# Side-chain replacements in a minibinder against GreA

The target was the bacterial transcription elongation factor GreA.

Target sequence: MSEIYLTREGRKKLIKELNELQKRKPLIQDEIASAREHGDLRENAEYCAAKETLANLIRRIMELTSKIACAKIIEEQNIDSDKVFIGVTVTIKDEYGADYQYAIVDLEEADPVANRISIQSPLAQGLLGHTAGETVAVELPAGKTKFKILKISRYQGN

Starting binder sequence: MTMHQKLREAFEKELAELEALAARPGVTEAELRAQFEKIMFLYLALPPQDNDFGPAPESYTPEDREIGEQIRARHEEAMAILKEARRRLAAQ

This is the structural model for those sequences.
Amino acid sequence: MSEIYLTREGRKKLIKELNELQKRKPLIQDEIASAREHGDLRENAEYCAAKETLANLIRRIMELTSKIACAKIIEEQNIDSDKVFIGVTVTIKDEYGADYQYAIVDLEEADPVANRISIQSPLAQGLLGHTAGETVAVELPAGKTKFKILKISRYQGN
Amino acid sequence: MTMHQKLREAFEKELAELEALAARPGVTEAELRAQFEKIMFLYLALPPQDNDFGPAPESYTPEDREIGEQIRARHEEAMAILKEARRRLAAQ
């Protein structure tokens, strides 16, 4: 079982989503039950769509429940900011001298436009476990690219 | 919008800016580099993809995977645009 790390705010968002899905579940169940009382269910597209929606919702509820139960809160962990790992912000320099800065977070909190990349992303995976001062070859979709790790610090959220 | 769709939208916007900049008379090397760095920033943030270490997350749709491939191809186009623009500057 792999460890899951979330920010405090990220975990709150997942709990909010779980609560919303749990409120929707009985409404969809009632819709399905009502459709069963009123007609030919074999050819009813609305009935089939509602059943599919319920299945997807239950799957998401199970996923969220597991993540919330298993997740460690990054802010409460004694994360070592000497190495690239989840919960750090990394600054890297490419071969042309340009600097880039990313926070490394769980997939659920990733937002590439907001400088948050998933721990599972190609870049993060290539940097994982390395320290400041190292030059690391990272396997990207377009091929290997070298980066120098300039700085690693604890991710402060947002 | 999904994370992949947001990334594609941002990438295409910055690529269009690079294209316009490369066509502008009097463009400088510093301007071209600054715009390309914005594109590179988005490219480096590319979400998990199928690779030698395993498939992309099961939650990703075929569209999500296709967007990743589109961004890779468009990044190659961005590099070509930059290279050609630099060649023109060196010839002046």
């Amino acid at each position: 079982m792999s460890e899951i790390y979330l920010t405090r705010e990220g975990r709150k968002k997942l709990i909010k989503e779980l609560n919303e899905l749990q409120k929707r579940k009985p409404l969809i169940q009632d819709e399905i039950a009502s459709a069963r009382e009123h007609g030919d269910l074999r050819e009813n597209a609305e009935y089939c769509a509602a059943k599919e929606t319920l299945a997807n919702l239950i799957r998401r509820i199970m996923e969220l429940t597991s993540k919330i139960a298993c997740a460690k809160i990054i802010e409460e962990q004694n994360i070592d900011s000497d190495k690239v790992f989840i919960g750090v912000t990394v600054t890297i320099k490419d071969e042309y001298g340009a600097d880039y800065q990313y926070a490394i977070v769980d997939l659920e909190e990733a937002d590439p436009v907001a400088n948050r990349i998933s721990i599972q992303s190609p870049l993060a995976q290539g940097l994982l476990g390395h320290t400041a001062g190292e030059t690391v070859a990272v396997e990207l979709p377009a091929g290997k690219t070298k980066f120098k790790i300039l700085k690693i610090s604890r991710y402060q959220g947002n | 919008m999904t994370m992949h769709q947001k990334l594609r939208e941002a990438f295409e916007k910055e690529l269009a800016e690079l294209e316009a900049l490369a066509a502008r008379p009097g463009v400088t090397e510093a301007e071209l580099r600054a715009q390309f760095e914005k594109i590179m920033f988005l490219y480096l943030a590319l979400p998990p993809q199928d690779n030698d270490f395993g498939p992309a997350p099961e939650s990703y749709t075929p569209e999500d995977r296709e967007i990743g491939e589109q961004i890779r191809a468009r990044h190659e186009e961005a590099m070509a645009i930059l290279k050609e623009a630099r060649r023109r500057l060196a010839a002046q």

All structures and binding effects described here were predicted by computation, and none was measured.

## 1. Positions 7, 40, 47 and 60

The starting binder, as the first template, received L to M at position 7, M to V at 40, P to M at 47 and Y to V at 60. The original residues touched target P112, Y100, P122 (faintly) and L107, respectively. Carrying these replacements, the binder was predicted to attach less firmly. It could not be placed reliably, and no single replacement could be blamed.

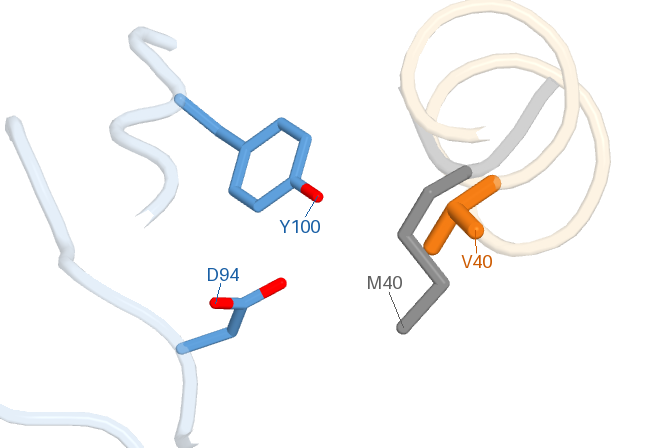
M to V at position 40, overlaid on the template's pose near target D94 and Y100, with the old side chain gray, the new one orange and target residues blue. In every panel, a dashed line is a polar contact in that particular model; the text counts only contacts that most of the models share.

## 2. Position 3

M to W at position 3 altered a first-helix residue lying against target A110 and P112. Under this variant, the modelled interaction was disfavoured. No dependable complex emerged; the rigid indole may have fitted less readily than flexible methionine.

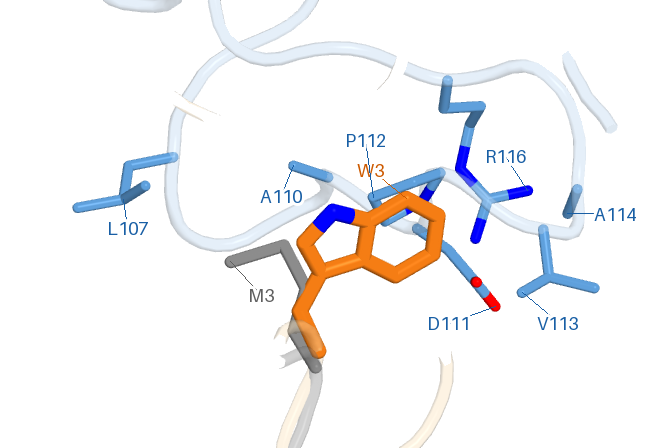
M to W at position 3, overlaid on the template's pose near target A110 and P112.

## 3. Positions 7, 37, 44 and 48

This variant combined L to I at position 7, E to V at 37, L to Y at 44 and P to D at 48. Binder L7 had touched target P112, and E37 target A98; L44 had met the target's Y100, Y102 and F147, and P48 its S118, Q120 and S121. The takeaway was that predicted binding deteriorated. The binder's placement was uncertain, leaving crowding at position 44 only one possible cause.

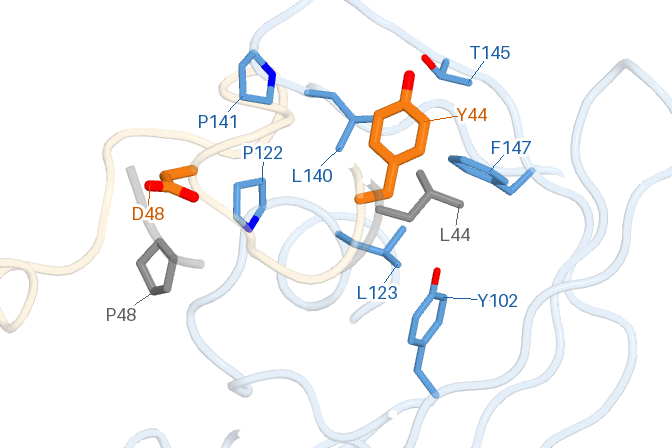
L to Y at position 44 and P to D at 48, overlaid on the template's pose near target Y102, P122 and F147.

## 4. Positions 41, 43, 45 and 46

The replacements were F to R at position 41, Y to H at 43, A to G at 45 and L to S at 46. Binder F41 had contacted target Y100, Y102 and N115, while Y43 hydrogen-bonded to the target's A142 backbone. A45 had rested on target P112, and L46 grazed target S121, P122 and P141. With these replacements, the modelled association seemed to deteriorate. No reliable structure resulted, and their effects could not be separated.

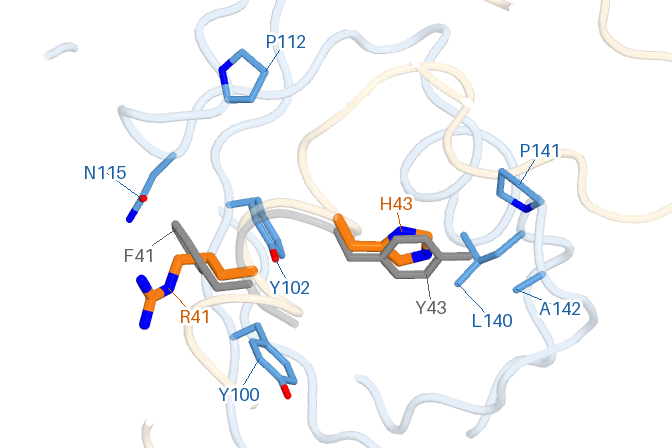
F to R at position 41 and Y to H at 43, overlaid on the template's pose near target Y100, Y102 and A142.

## 5. Position 46

L to S at position 46 was next made alone, at the loop residue that grazed target S121, P122 and P141. Once it was introduced, the computed interaction weakened. No trustworthy arrangement was obtained, but even light nonpolar contact with the prolines may have been worth more than a small polar serine could supply.

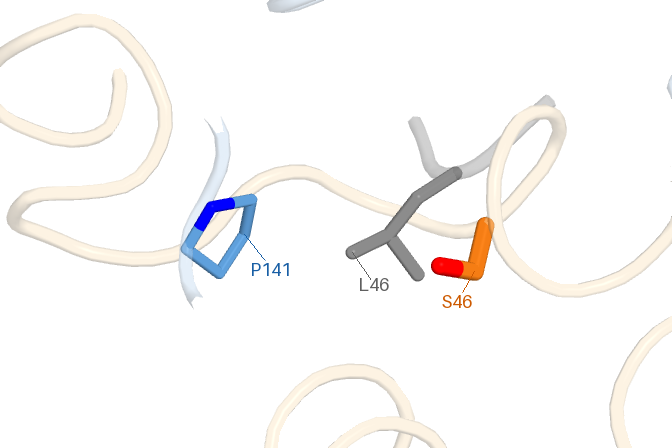
L to S at position 46, overlaid on the template's pose near target P141.

## 6. Position 6

K to E at position 6 reversed a first-helix charge just within reach of target D111 and V113. Carrying glutamate, the binder was expected to attach less firmly. Its contacts were unresolved, although repulsion from target D111 was a plausible cause.

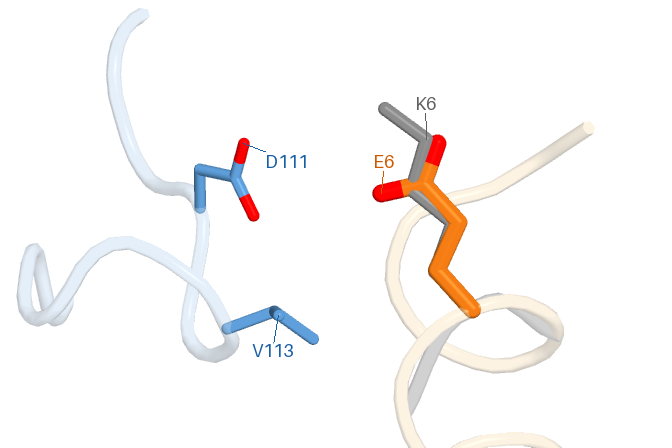
K to E at position 6, overlaid on the template's pose near target D111 and V113.

## 7. Position 36

F to R at position 36 changed a second-helix residue with no lasting target contact. Under this variant, the predicted interaction was strongly favoured, and it replaced the starting design as the template. R36 formed a salt bridge with target D94 and lay against target Y96, while binder Y43 gained contact with target L140. Pairing opposite charges may have helped to settle this particular design.

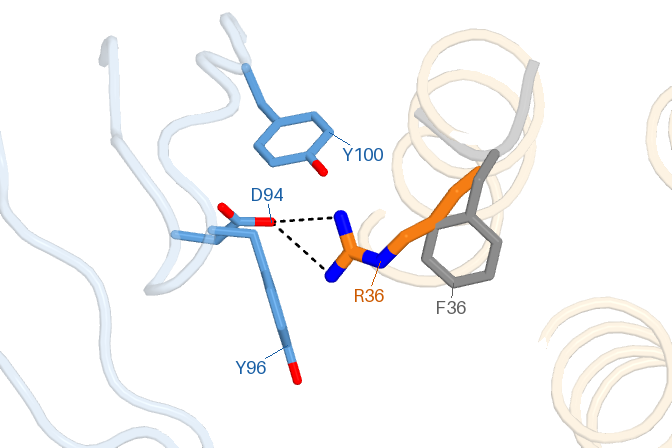
F to R at position 36, with target D94, Y96 and Y100.

## 8. Position 60

Y to R at position 60 exchanged a loop residue resting on target L107. Here, predicted binding deteriorated sharply. No convincing complex remained, perhaps because a charged side chain covered the nonpolar leucine less well than an aromatic ring.

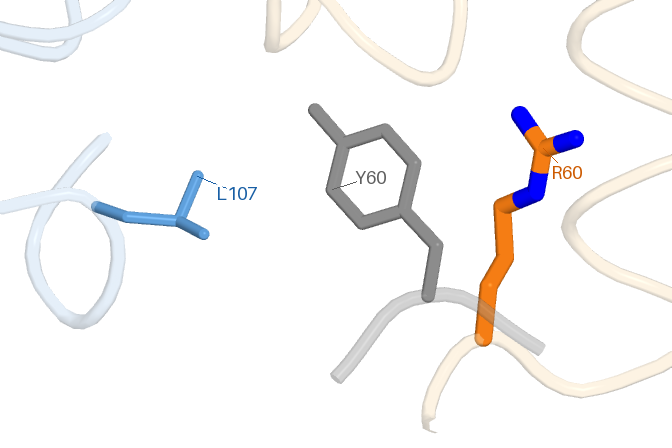
Y to R at position 60, with target L107.

## 9. Position 41

F to R at position 41 was now made alone. The second-helix phenylalanine had touched target Y100, Y102 and N115, with a backbone hydrogen bond to Y102. With arginine, the modelled association improved greatly, and the variant became the template.

R41 kept the Y100 contact and the backbone bond, and added a hydrogen bond to target N115. Binder A45 reached target Y102, while binder L46 lost target P141. Arginine probably suited this partly polar site by combining a long aliphatic stem with a hydrogen-bonding tip. Variant 4, with companion replacements and an earlier template, had given no sign of this benefit.

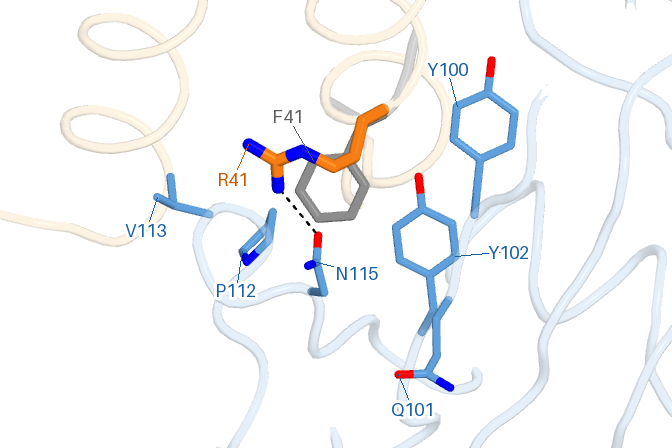
F to R at position 41, with target Y100, Y102 and N115.

## 10. Position 37

E to A at position 37 shortened a second-helix residue touching target A98. Once it was introduced, the computed interaction persisted essentially unaltered, and the template was kept. Alanine only brushed target A98 and Y100. Binder L44 gained target L140, while binder Y43 and A45 lost target P141 and Y102, respectively. The glutamate apparently contributed little.

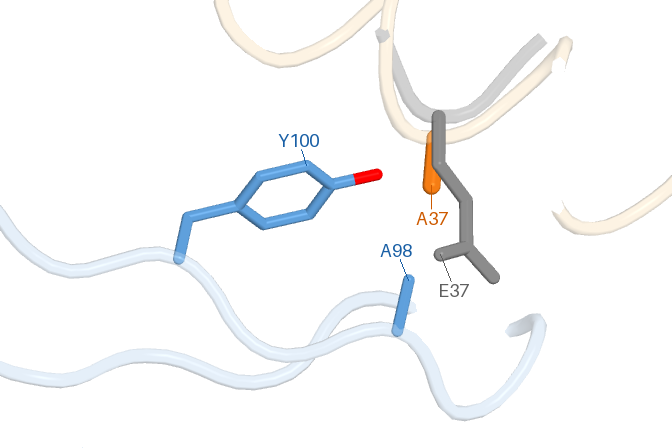
E to A at position 37, with target A98 and Y100.

## 11. Position 36

R to I at position 36 replaced the partner of target D94 and Y96. Carrying isoleucine, the binder was predicted to attach about as firmly, and the template retained arginine. I36 made no lasting contact, suggesting that the salt bridge was dispensable with binder R41 present.

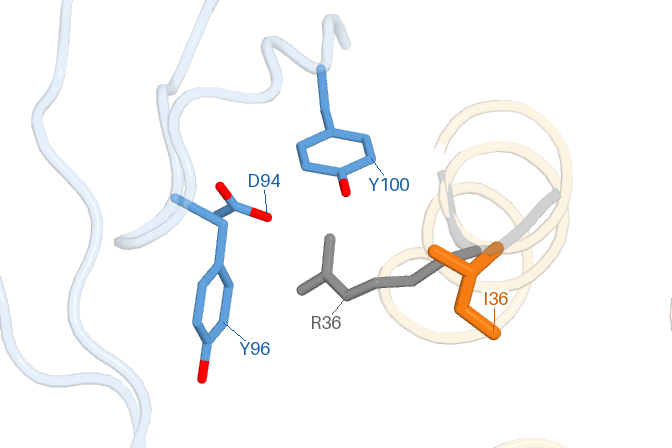
R to I at position 36, with target D94, Y96 and Y100.

## 12. Positions 37, 69, 72 and 76

E to A at position 37 accompanied three third-helix replacements: E to R at 69, R to I at 72 and E to Q at 76. Binder E37 had touched target A98, and R72 target P141; the other two had no persistent partner. Under this variant, the predicted interaction was favoured, and all four replacements entered the template.

I72 lay against target P141 and A142, and Q76 also reached A142, whereas A37 made only glancing contact and R69 nothing steady. Binder Y43 exchanged packing on target P141 for A142, and binder L44 gained target L123 and L140; binder A45 and F53 lost target Y102 and P122, respectively. Better coverage of the target's nonpolar P141–A142 loop was a likely reason, though no replacement could be credited individually.

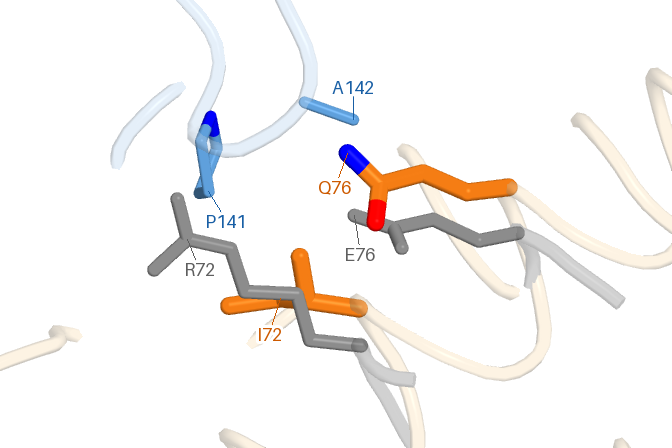
R to I at position 72 and E to Q at 76, with target P141 and A142.

## 13. Position 40

M to Y at position 40 enlarged a second-helix residue lying on target Y100. In short, predicted binding held steady, and methionine was retained. Y40 touched both Y100 and F147 of the target, but binder I72 lost target A142, possibly offsetting the gain.

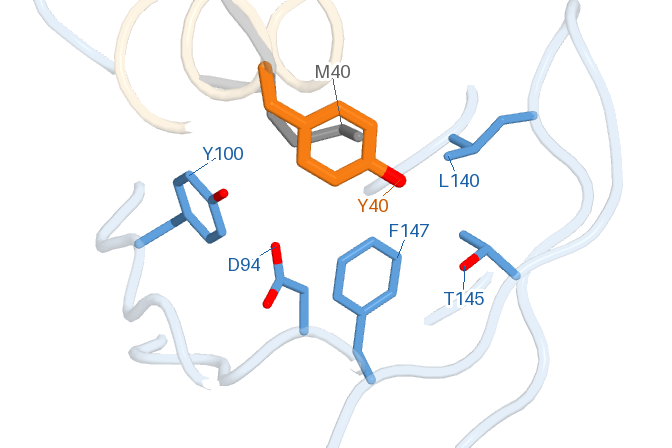
M to Y at position 40, with target Y100 and F147.

## 14. Positions 36, 41, 44 and 57

This variant carried R to F at position 36, R to N at 41, L to V at 44 and P to Y at 57. Binder R36 had engaged target D94 and Y96, and R41 target Y100, Y102, V113 and N115. L44 had sat among target Y100, Y102, L123, L140 and F147, and P57 against target L107. With these replacements, the modelled association deteriorated severely. The binder could not be positioned with confidence. Shorter side chains at 41 and 44 may have fallen short of their partners, but neither replacement was tested alone.

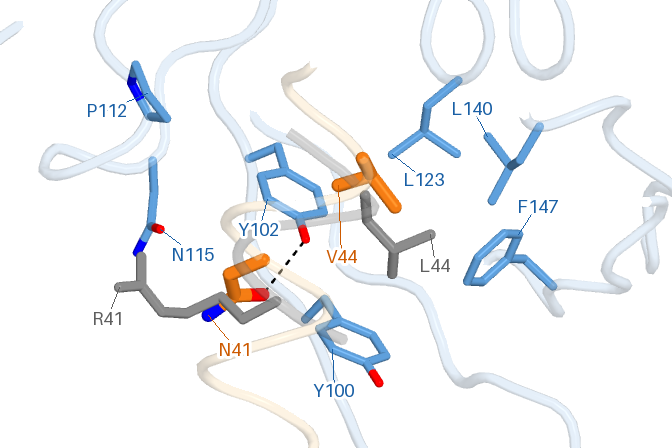
L to V at position 44 and R to N at 41, with target Y100, Y102, N115 and F147.

## 15. Position 43

Y to F at position 43 removed the hydroxyl from a second-helix residue that touched target L140 and A142 and hydrogen-bonded to the latter's backbone. Once it was introduced, the computed interaction remained much the same, and the template stood. F43 kept both packing contacts without the bond. Binder R41 gained packing against target N115, while binder I72 and Q76 lost target A142. The ring apparently mattered more than its hydroxyl.

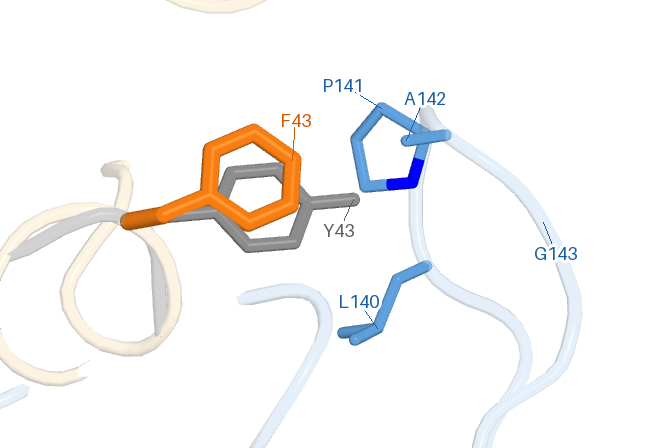
Y to F at position 43, with target L140 and A142.

## 16. Position 36

R to F at position 36 restored the starting residue where arginine had engaged target D94 and Y96. Carrying phenylalanine, the binder was expected to attach with roughly equal firmness, and the template was unchanged. F36 found no stable partner, but binder R33 reached target Y96 and binder R41 packed against target N115. As in variant 11, the rest of the interface seemed sufficient without the salt bridge.

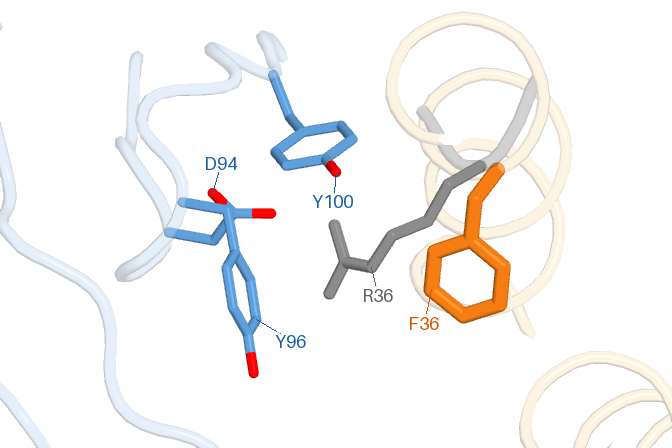
R to F at position 36, with target D94, Y96 and Y100.

## The final design and the target's preferences

The best design was variant 12, predicted to bind far better than the start. It carried F to R at positions 36 and 41, E to A at 37, E to R at 69, R to I at 72 and E to Q at 76.

Final binder sequence: MTMHQKLREAFEKELAELEALAARPGVTEAELRAQRAKIMRLYLALPPQDNDFGPAPESYTPEDREIGRQIIARHQEAMAILKEARRRLAAQ

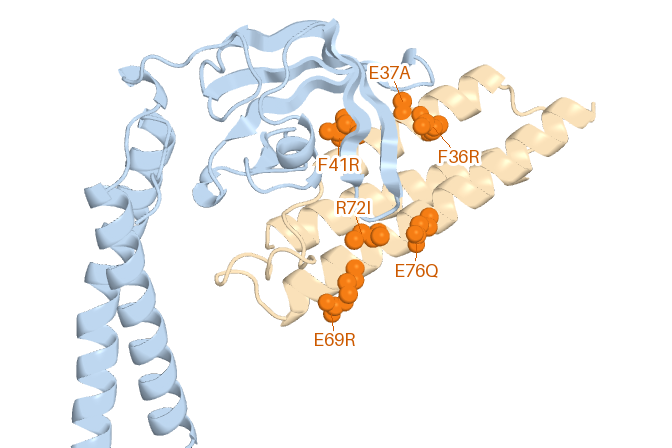
The final complex, with the target pale blue, the binder pale orange and side chains differing from the start as orange spheres.

The predictions favoured a second helix that matched the target's aromatic patch and its polar rim. Binder position 41 was best served by arginine, packing against target Y100 while hydrogen-bonding to N115, and leucine at 44 occupied the hydrophobic centre. Arginine at 36, opposite target D94, helped the starting design greatly but was later replaceable. Position 40 accepted methionine or tyrosine, 43 tyrosine or phenylalanine, and 37 glutamate or alanine.

Around this helix, the predictions favoured tyrosine at 60 against target L107 and, as part of a group, isoleucine at 72 and glutamine at 76 beside target A142. They disfavoured tryptophan at binder position 3, glutamate at 6, serine at 46 and especially arginine at 60. Replacing binder L7, L44 or the loop prolines at 47, 48 and 57 also accompanied weaker predicted binding, although only combined replacements supported that caution.